Mutations in a minibinder against a bacterial antibiotic biosynthesis monooxygenase

A protein surface that mixes charged and nonpolar side chains poses a double problem: a binder must cover the nonpolar groups while leaving the charged ones paired or in water. The largely helical site studied here, on a bacterial antibiotic biosynthesis monooxygenase, was such a surface.

Target sequence: MYVVLAEFLVGAEHTVEFQARVVENAQKSKGHEPGCHQFDVAVAPGEPGRILLYELYDDRAAFDAHLKSPHFLAFDAVVKPWIVEKKVRTFQLVEPAGPQPET

Starting 88-residue minibinder: SLLVKKKLIKFKKKYPKAAEVIEELVEEAKEKYGDDPNILSKLLDMVIEKFFDGLEEYGFKSKEEAAEMIGELYQIGREELKELKANQ

The predicted pose of the binder on its target:
Amino acid sequence: MYVVLAEFLVGAEHTVEFQARVVENAQKSKGHEPGCHQFDVAVAPGEPGRILLYELYDDRAAFDAHLKSPHFLAFDAVVKPWIVEKKVRTFQLVEPAGPQPET
Amino acid sequence: SLLVKKKLIKFKKKYPKAAEVIEELVEEAKEKYGDDPNILSKLLDMVIEKFFDGLEEYGFKSKEEAAEMIGELYQIGREELKELKANQ
């Protein structure tokens, strides 16, 4: 599976609204995208404007489909003026084949 | 304010077909969600559902253009709601 980590630094006056909009986008992704398996929204303790998204997709193509979805395109257009900094990192999930040997 | 009214006039000129439909959706949202503090987000969901199934019918060349319209609409609505609260 394909992992996406997105980190945002959001302008202080927009943090509450950004959180609400990104939670809605997360819910829509899980509800409308068959290739989206997880979409968690986390906030750094004591830093309400520092937000982490943990996203899990079938593959790269499922993530590309997310980026083209109406709910993502609308979300992105709405929140873009509120973002101070954005970092996106991608990973391949290491899938267990069964019980793993202890290391 | 005059800035919000100017932005709304410009929006209607840029998106004339969409603006007519949005006025109907605004009235529907007021009827369904009138006191909901998240009415703007509810309206946005109605707009997404309405326009992304028939982009060409509403004058959009692409999904990206419809999304740009949505972003502009949201910022205008957000500013209007802020001004209403400030004038209470």
């Amino acid at each position: 599976m394909y992992v996406v980590l997105a980190e945002f630094l959001v302008g202080a006056e927009h943090t509450v609204e950004f959180q609400a909009r990104v939670v809605e986008n997360a819910q829509k992704s899980k509800g409308h995208e068959p290739g989206c398996h997880q979409f968690d929204v986390a906030v750094a303790p004591g830093e309400p404007g520092r937000i982490l998204l943990y996203e899990l997709y079938d593959d790269r193509a499922a993530f590309d489909a997310h980026l083209k979805s109406p709910h993502f395109l609308a979300f992105d257009a709405v929140v873009k003026p509120w973002i101070v900094e954005k970092k996106v990192r991608t990973f391949q999930l290491v899938e267990p084949a069964g019980p793993q040997p202890e290391t | 304010s005059l800035l919000v009214k100017k932005k709304l006039i410009k929006f209607k000129k840029k998106y004339p077909k969409a603006a007519e439909v949005i006025e109907e959706l605004v009235e529907e949202a007021k009827e369904k969600y009138g006191d909901d503090p998240n009415i703007l987000s509810k309206l946005l969901d109605m707009v997404i559902e309405k326009f992304f199934d028939g982009l060409e019918e509403y004058g959009f060349k692409s999904k990206e253009e419809a999304a740009e319209m949505i972003g502009e609409l949201y910022q205008i609505g957000r500013e209007e709601l802020k001004e209403l609260k400030a004038n209470q």

All structures and effects on binding were computed with a model rather than measured. Each design made one mutation in the baseline, the best binder up to that point, and was compared with it.

Lys10Leu, in the binder's first helix, was predicted to be tolerated but brought no gain and was not kept. Neither side chain made lasting contact with the target, which probably explained why trading a charge for a nonpolar group mattered so little.

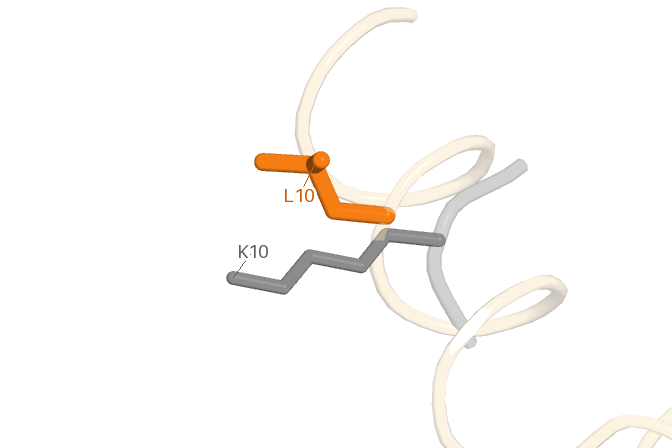
Lys10Leu, with the old side chain gray and the new one orange; target residues, blue elsewhere, are too distant to appear. Only one of the repeated predictions is pictured each time, with dashes for its possible hydrogen bonds; some don't hold up in repeat predictions, and the text doesn't count them.

Asp36Ser left predicted binding about the same, and the baseline stood. This binder loop position did not engage the target with either a carboxylate or a hydroxyl.

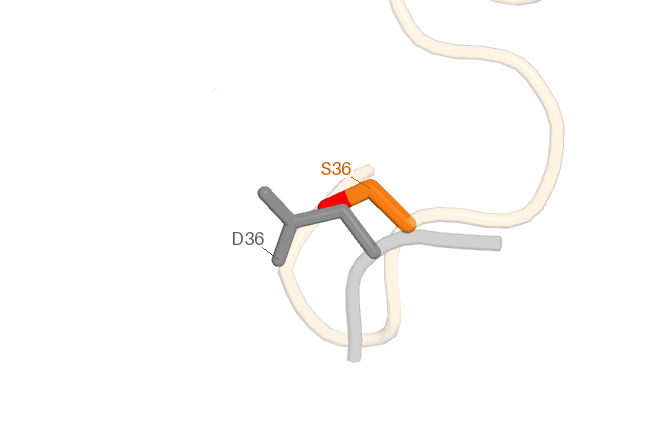
Asp36Ser, with no target residue near enough to show.

With Arg78Glu, in the fourth helix, the binder was predicted to bind more weakly. Arginine had formed a salt bridge with target Glu17, hydrogen-bonded to target His14 and rested against target Trp82. Glutamate gave up these contacts and placed a negative charge beside Glu17, where repulsion was likely.

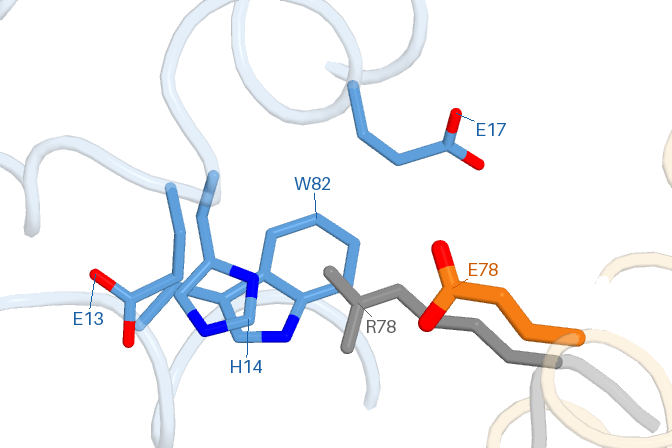
Arg78Glu with target Glu13, His14, Glu17 and Trp82.

Gly71Glu made the binder far less likely to bind, by the model. This fourth-helix glycine had just grazed target Ala77 and Val78, and the mutant could not be placed reliably. There may have been no room for a long, charged side chain against that nonpolar patch.

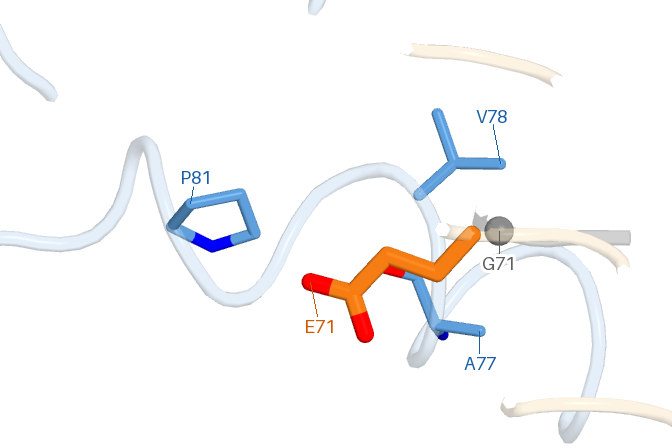
Gly71Glu with target Ala77, Val78 and Pro81.

Glu64His, earlier in the same helix, was predicted to be neutral. Histidine lay against target Leu73, which glutamate had only brushed, and binder Gln75 gained a hydrogen bond to target Trp82. The added contacts brought no evident benefit, and the mutation was not adopted.

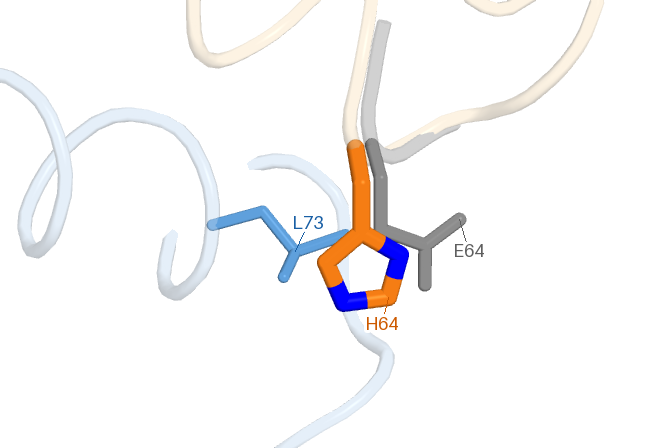
Glu64His with target Leu73.

Gln75His was predicted to be damaging. The new fourth-helix residue kept the hydrogen bond to the backbone of target Val78 and added contact with target Trp82. However, binder Ile70 lost its packing against target Ala74, as did binder Tyr74 against target Arg21, suggesting that the ring disturbed the surrounding fit.

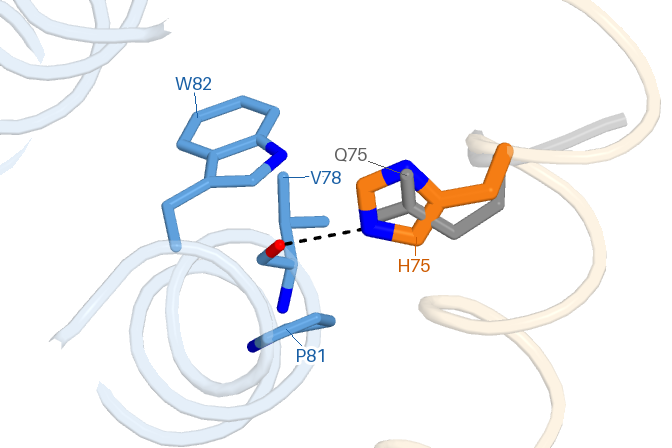
Gln75His with target Val78, Pro81 and Trp82.

The design carrying Asp45Gln, in the third helix, was predicted to bind much more weakly. Aspartate had formed a salt bridge with target Lys28, which a neutral amide cannot reproduce. The mutant had no dependable binding arrangement, so that charge pair may have helped to position the helix.

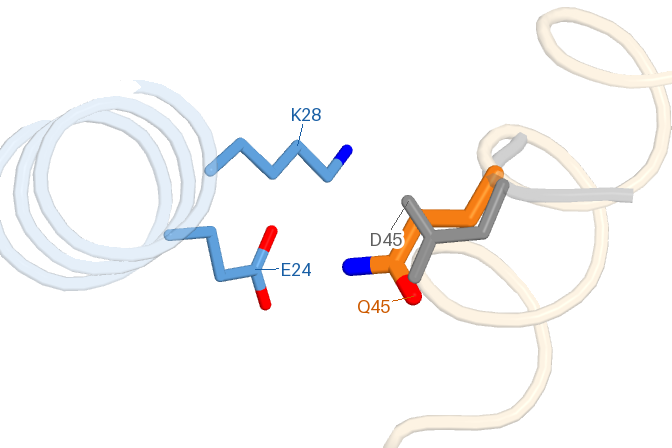
Asp45Gln, overlaid on the earlier design's pose, with target Glu24 and Lys28.

Leu73Phe, in the binder's fourth helix, was predicted to be advantageous and was carried into the new baseline. Neither side chain touched the target consistently. Nearby, binder Gln75 gained a hydrogen bond to target Trp82, while binder Ile70 lost contact with target Ala74. The larger ring may have adjusted the helix from within the binder, but the contacts did not establish a cause.

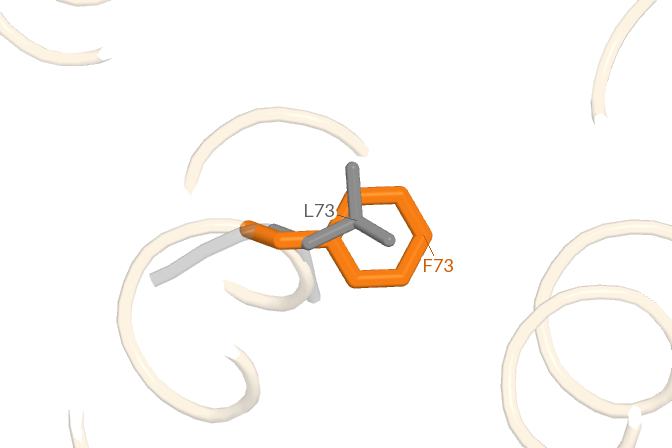
Binder Leu73Phe, with no target residue near enough to show.

Tyr74Phe made the new baseline far less likely to bind, by the model. This fourth-helix tyrosine had hydrogen-bonded to target Glu17 and Arg21. Phenylalanine kept the ring contacts with target Val78 and Trp82 but lacked the hydroxyl for those bonds. Binder Arg78 also lost its salt bridge to Glu17, and binder Gln75 its bond to Trp82, so the hydroxyl appeared to organize a wider polar network.

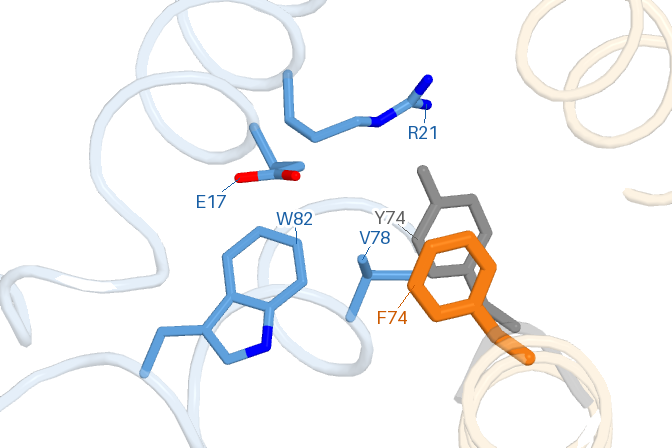
Tyr74Phe with target Glu17, Arg21, Val78 and Trp82.

Phe52Tyr, in the third helix, was predicted to be severely damaging. Phenylalanine had covered target Pro70 and Leu73, whereas tyrosine retained only Pro70. A hydroxyl is costly to remove from water without a partner, and it probably suited this nonpolar patch poorly.

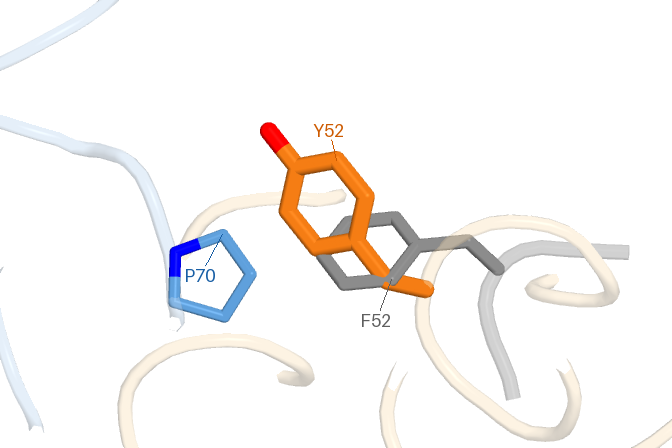
Phe52Tyr with target Pro70, the earlier binder overlaid on the new pose.

With Tyr74His, the binder was predicted to bind far more weakly and could not be positioned with confidence. Histidine is aromatic and can form hydrogen bonds, but it is shorter than tyrosine. It presumably could not reach target Glu17 and Arg21 while also covering target Val78 and Trp82.

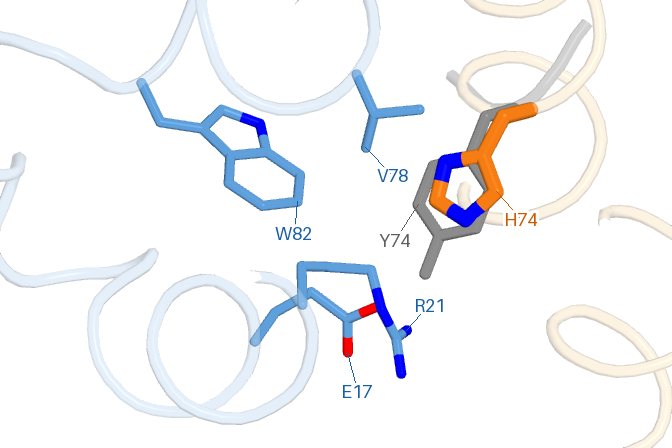
Tyr74His with target Glu17, Arg21, Val78 and Trp82.

The Arg78Tyr design was predicted to bind more tightly and became the baseline, retaining Phe73. Tyrosine gave up the salt bridge but preserved the hydrogen bond to target His14 and the packing against target Glu17 and Trp82, and it now lay against His14 too. Broader packing apparently outweighed both the lost charge pair and a new close approach between binder Asp45 and the similarly charged target Glu24.

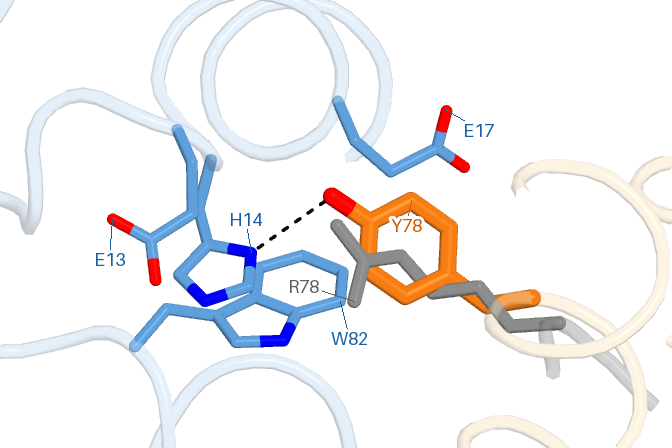
Arg78Tyr with target Glu13, His14, Glu17 and Trp82.

Ser41Gln, in the third helix, left the binder less likely to bind, by the model. In this baseline, serine hydrogen-bonded to both target Arg21 and Glu24. Glutamine lay against both but bonded only to Arg21. Extra packing, including that of binder Leu44 against target Val78, seemed not to repay the missing bond.

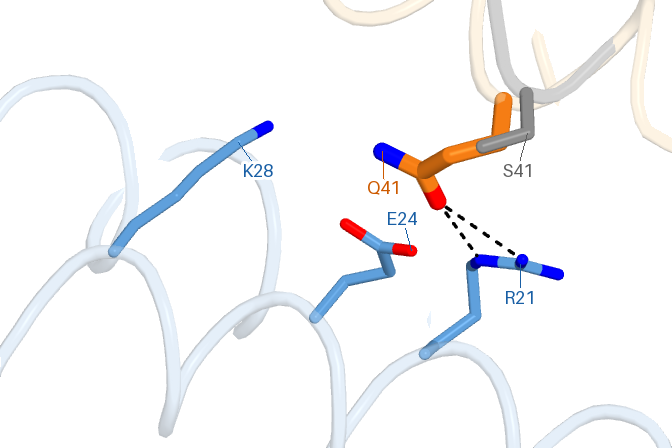
Ser41Gln with target Arg21, Glu24 and Lys28.

Tyr74Phe, now made alongside binder Tyr78, was again predicted to be strongly damaging. The hydrogen bonds to target Glu17 and Arg21 disappeared, and the ring kept only its contact with target Val78. Binder Tyr78 switched its hydrogen bond from target His14 to Arg21, which evidently did not compensate.

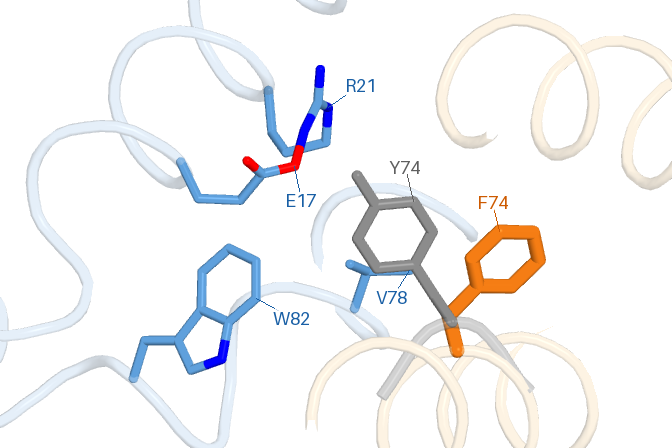
Tyr74Phe in the binder carrying Tyr78, with target Glu17, Arg21, Val78 and Trp82.

Ser41Asn gave a design predicted to bind much more weakly. Like glutamine, asparagine kept the hydrogen bond to target Arg21 and lost the one to target Glu24, suggesting that a small hydroxyl fitted best between them. It also added no packing, perhaps explaining the larger penalty.

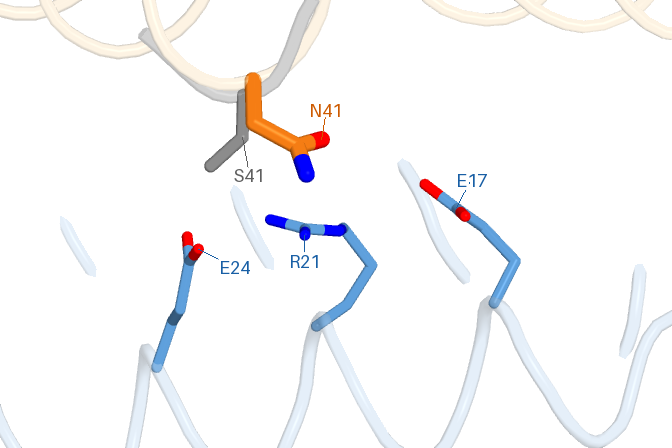
Ser41Asn with target Glu17, Arg21 and Glu24.

Val47Gln made the binder more likely to bind, by the model, and joined Phe73 and Tyr78 in the baseline. This third-helix position had no persistent contact with the target before or after, so the contacts did not explain the gain.

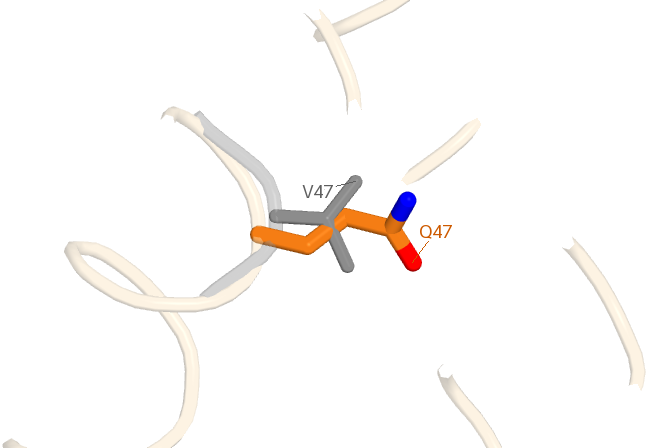
Val47Gln, with no target residue near enough to show.

Lys63Glu, in the fourth helix, was predicted to be tolerated, and the baseline was unchanged. Lysine had rested against target Leu73, while glutamate only skimmed target Lys68 and Leu73. Neither the positive charge nor that packing appeared essential.

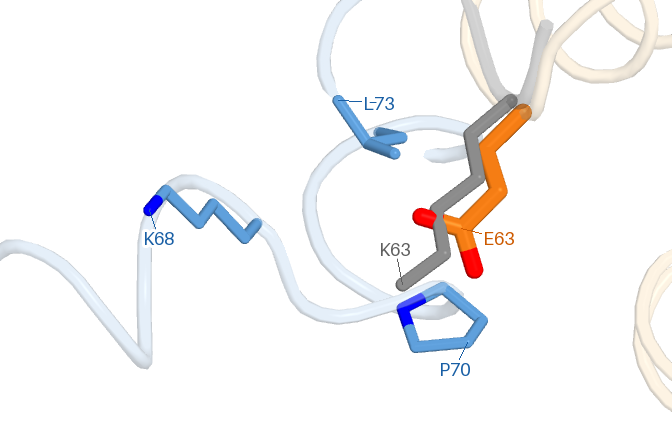
Lys63Glu with target Lys68, Pro70 and Leu73.

After Gln75Val, the binder was predicted to bind far more weakly. Glutamine had hydrogen-bonded to target Trp82 and the backbone of target Val78. Valine's short, nonpolar side chain could make neither bond and scarcely reached Val78, which probably accounted for much of the loss. Binder Lys63 and Tyr74 also lost contact with target Leu73 and Trp82, respectively, although binder Leu44 gained contact with target Ala74.

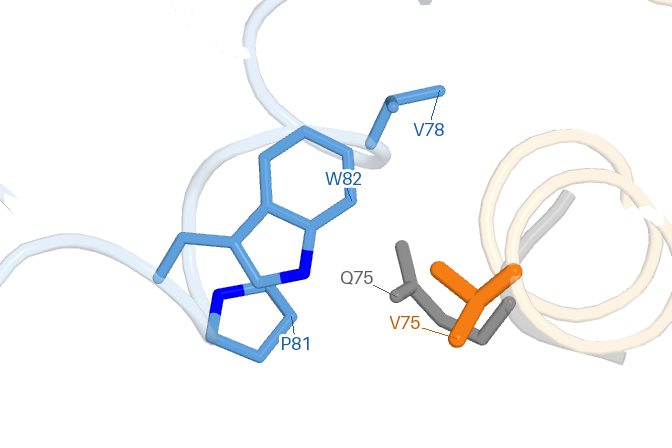
Gln75Val with target Val78, Pro81 and Trp82.

Lys63Arg was predicted to be highly damaging. Lysine had contacted target Leu73, but the mutant gave no reliable complex to compare. Because arginine kept the charge and glutamate had been tolerated, the bulky guanidinium group was a possible cause, though the contacts could not confirm it.

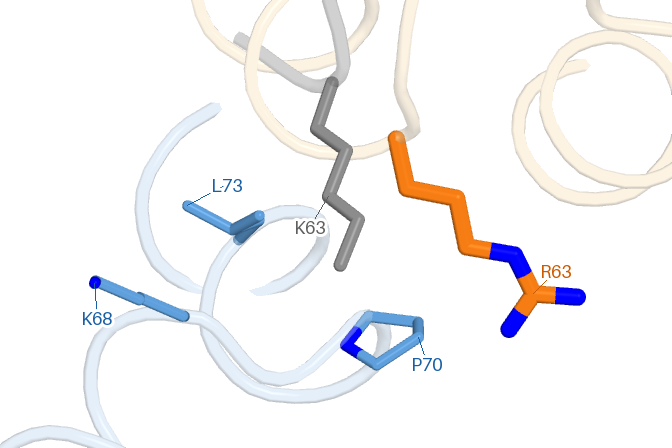
Lys63Arg with target Lys68, Pro70 and Leu73.

The best design combined Val47Gln, Leu73Phe and Arg78Tyr. By the model, it was far more likely to bind than the starting binder, and its interface was predicted with confidence.

Final sequence: SLLVKKKLIKFKKKYPKAAEVIEELVEEAKEKYGDDPNILSKLLDMQIEKFFDGLEEYGFKSKEEAAEMIGEFYQIGYEELKELKANQ

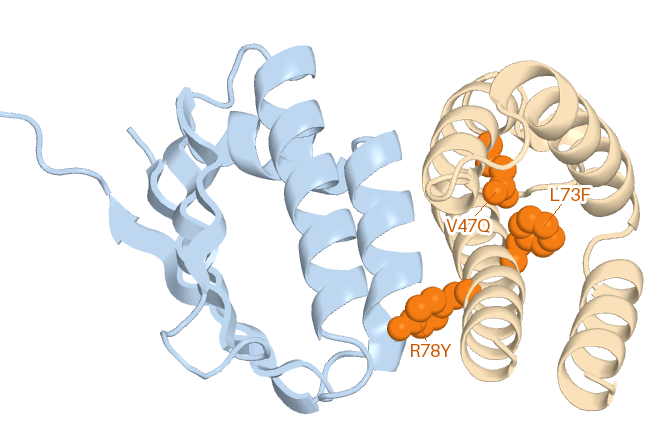
The final complex, with the target pale blue, the binder pale orange and the side chains changed from the start as orange spheres.

Overall, the predictions favored an interface carried by the binder's third and fourth helices. On the fourth, they favored tyrosine at position 74, with its ring against target Val78 and Trp82 and its hydroxyl bonded to target Glu17 and Arg21. Glutamine at binder position 75 supplied an amide for target Trp82 and the Val78 backbone. At binder position 78, a hydrogen-bonding aromatic against target His14, Glu17 and Trp82 was preferred to either charge tried.

On the third helix, the predictions favored a small hydroxyl at position 41 for target Glu24, a carboxylate at 45 for target Lys28, and a nonpolar ring at 52 for target Pro70 and Leu73. Binder Ile48 and Ala67, which were never varied, added nonpolar packing, while binder Gln47 and Phe73 appeared to help indirectly. The changes to avoid in the binder, by the model, were glutamate at 71 or 78, amides at 41 or 45, an added hydroxyl at 52, arginine at 63, and every replacement tried for Tyr74 or Gln75.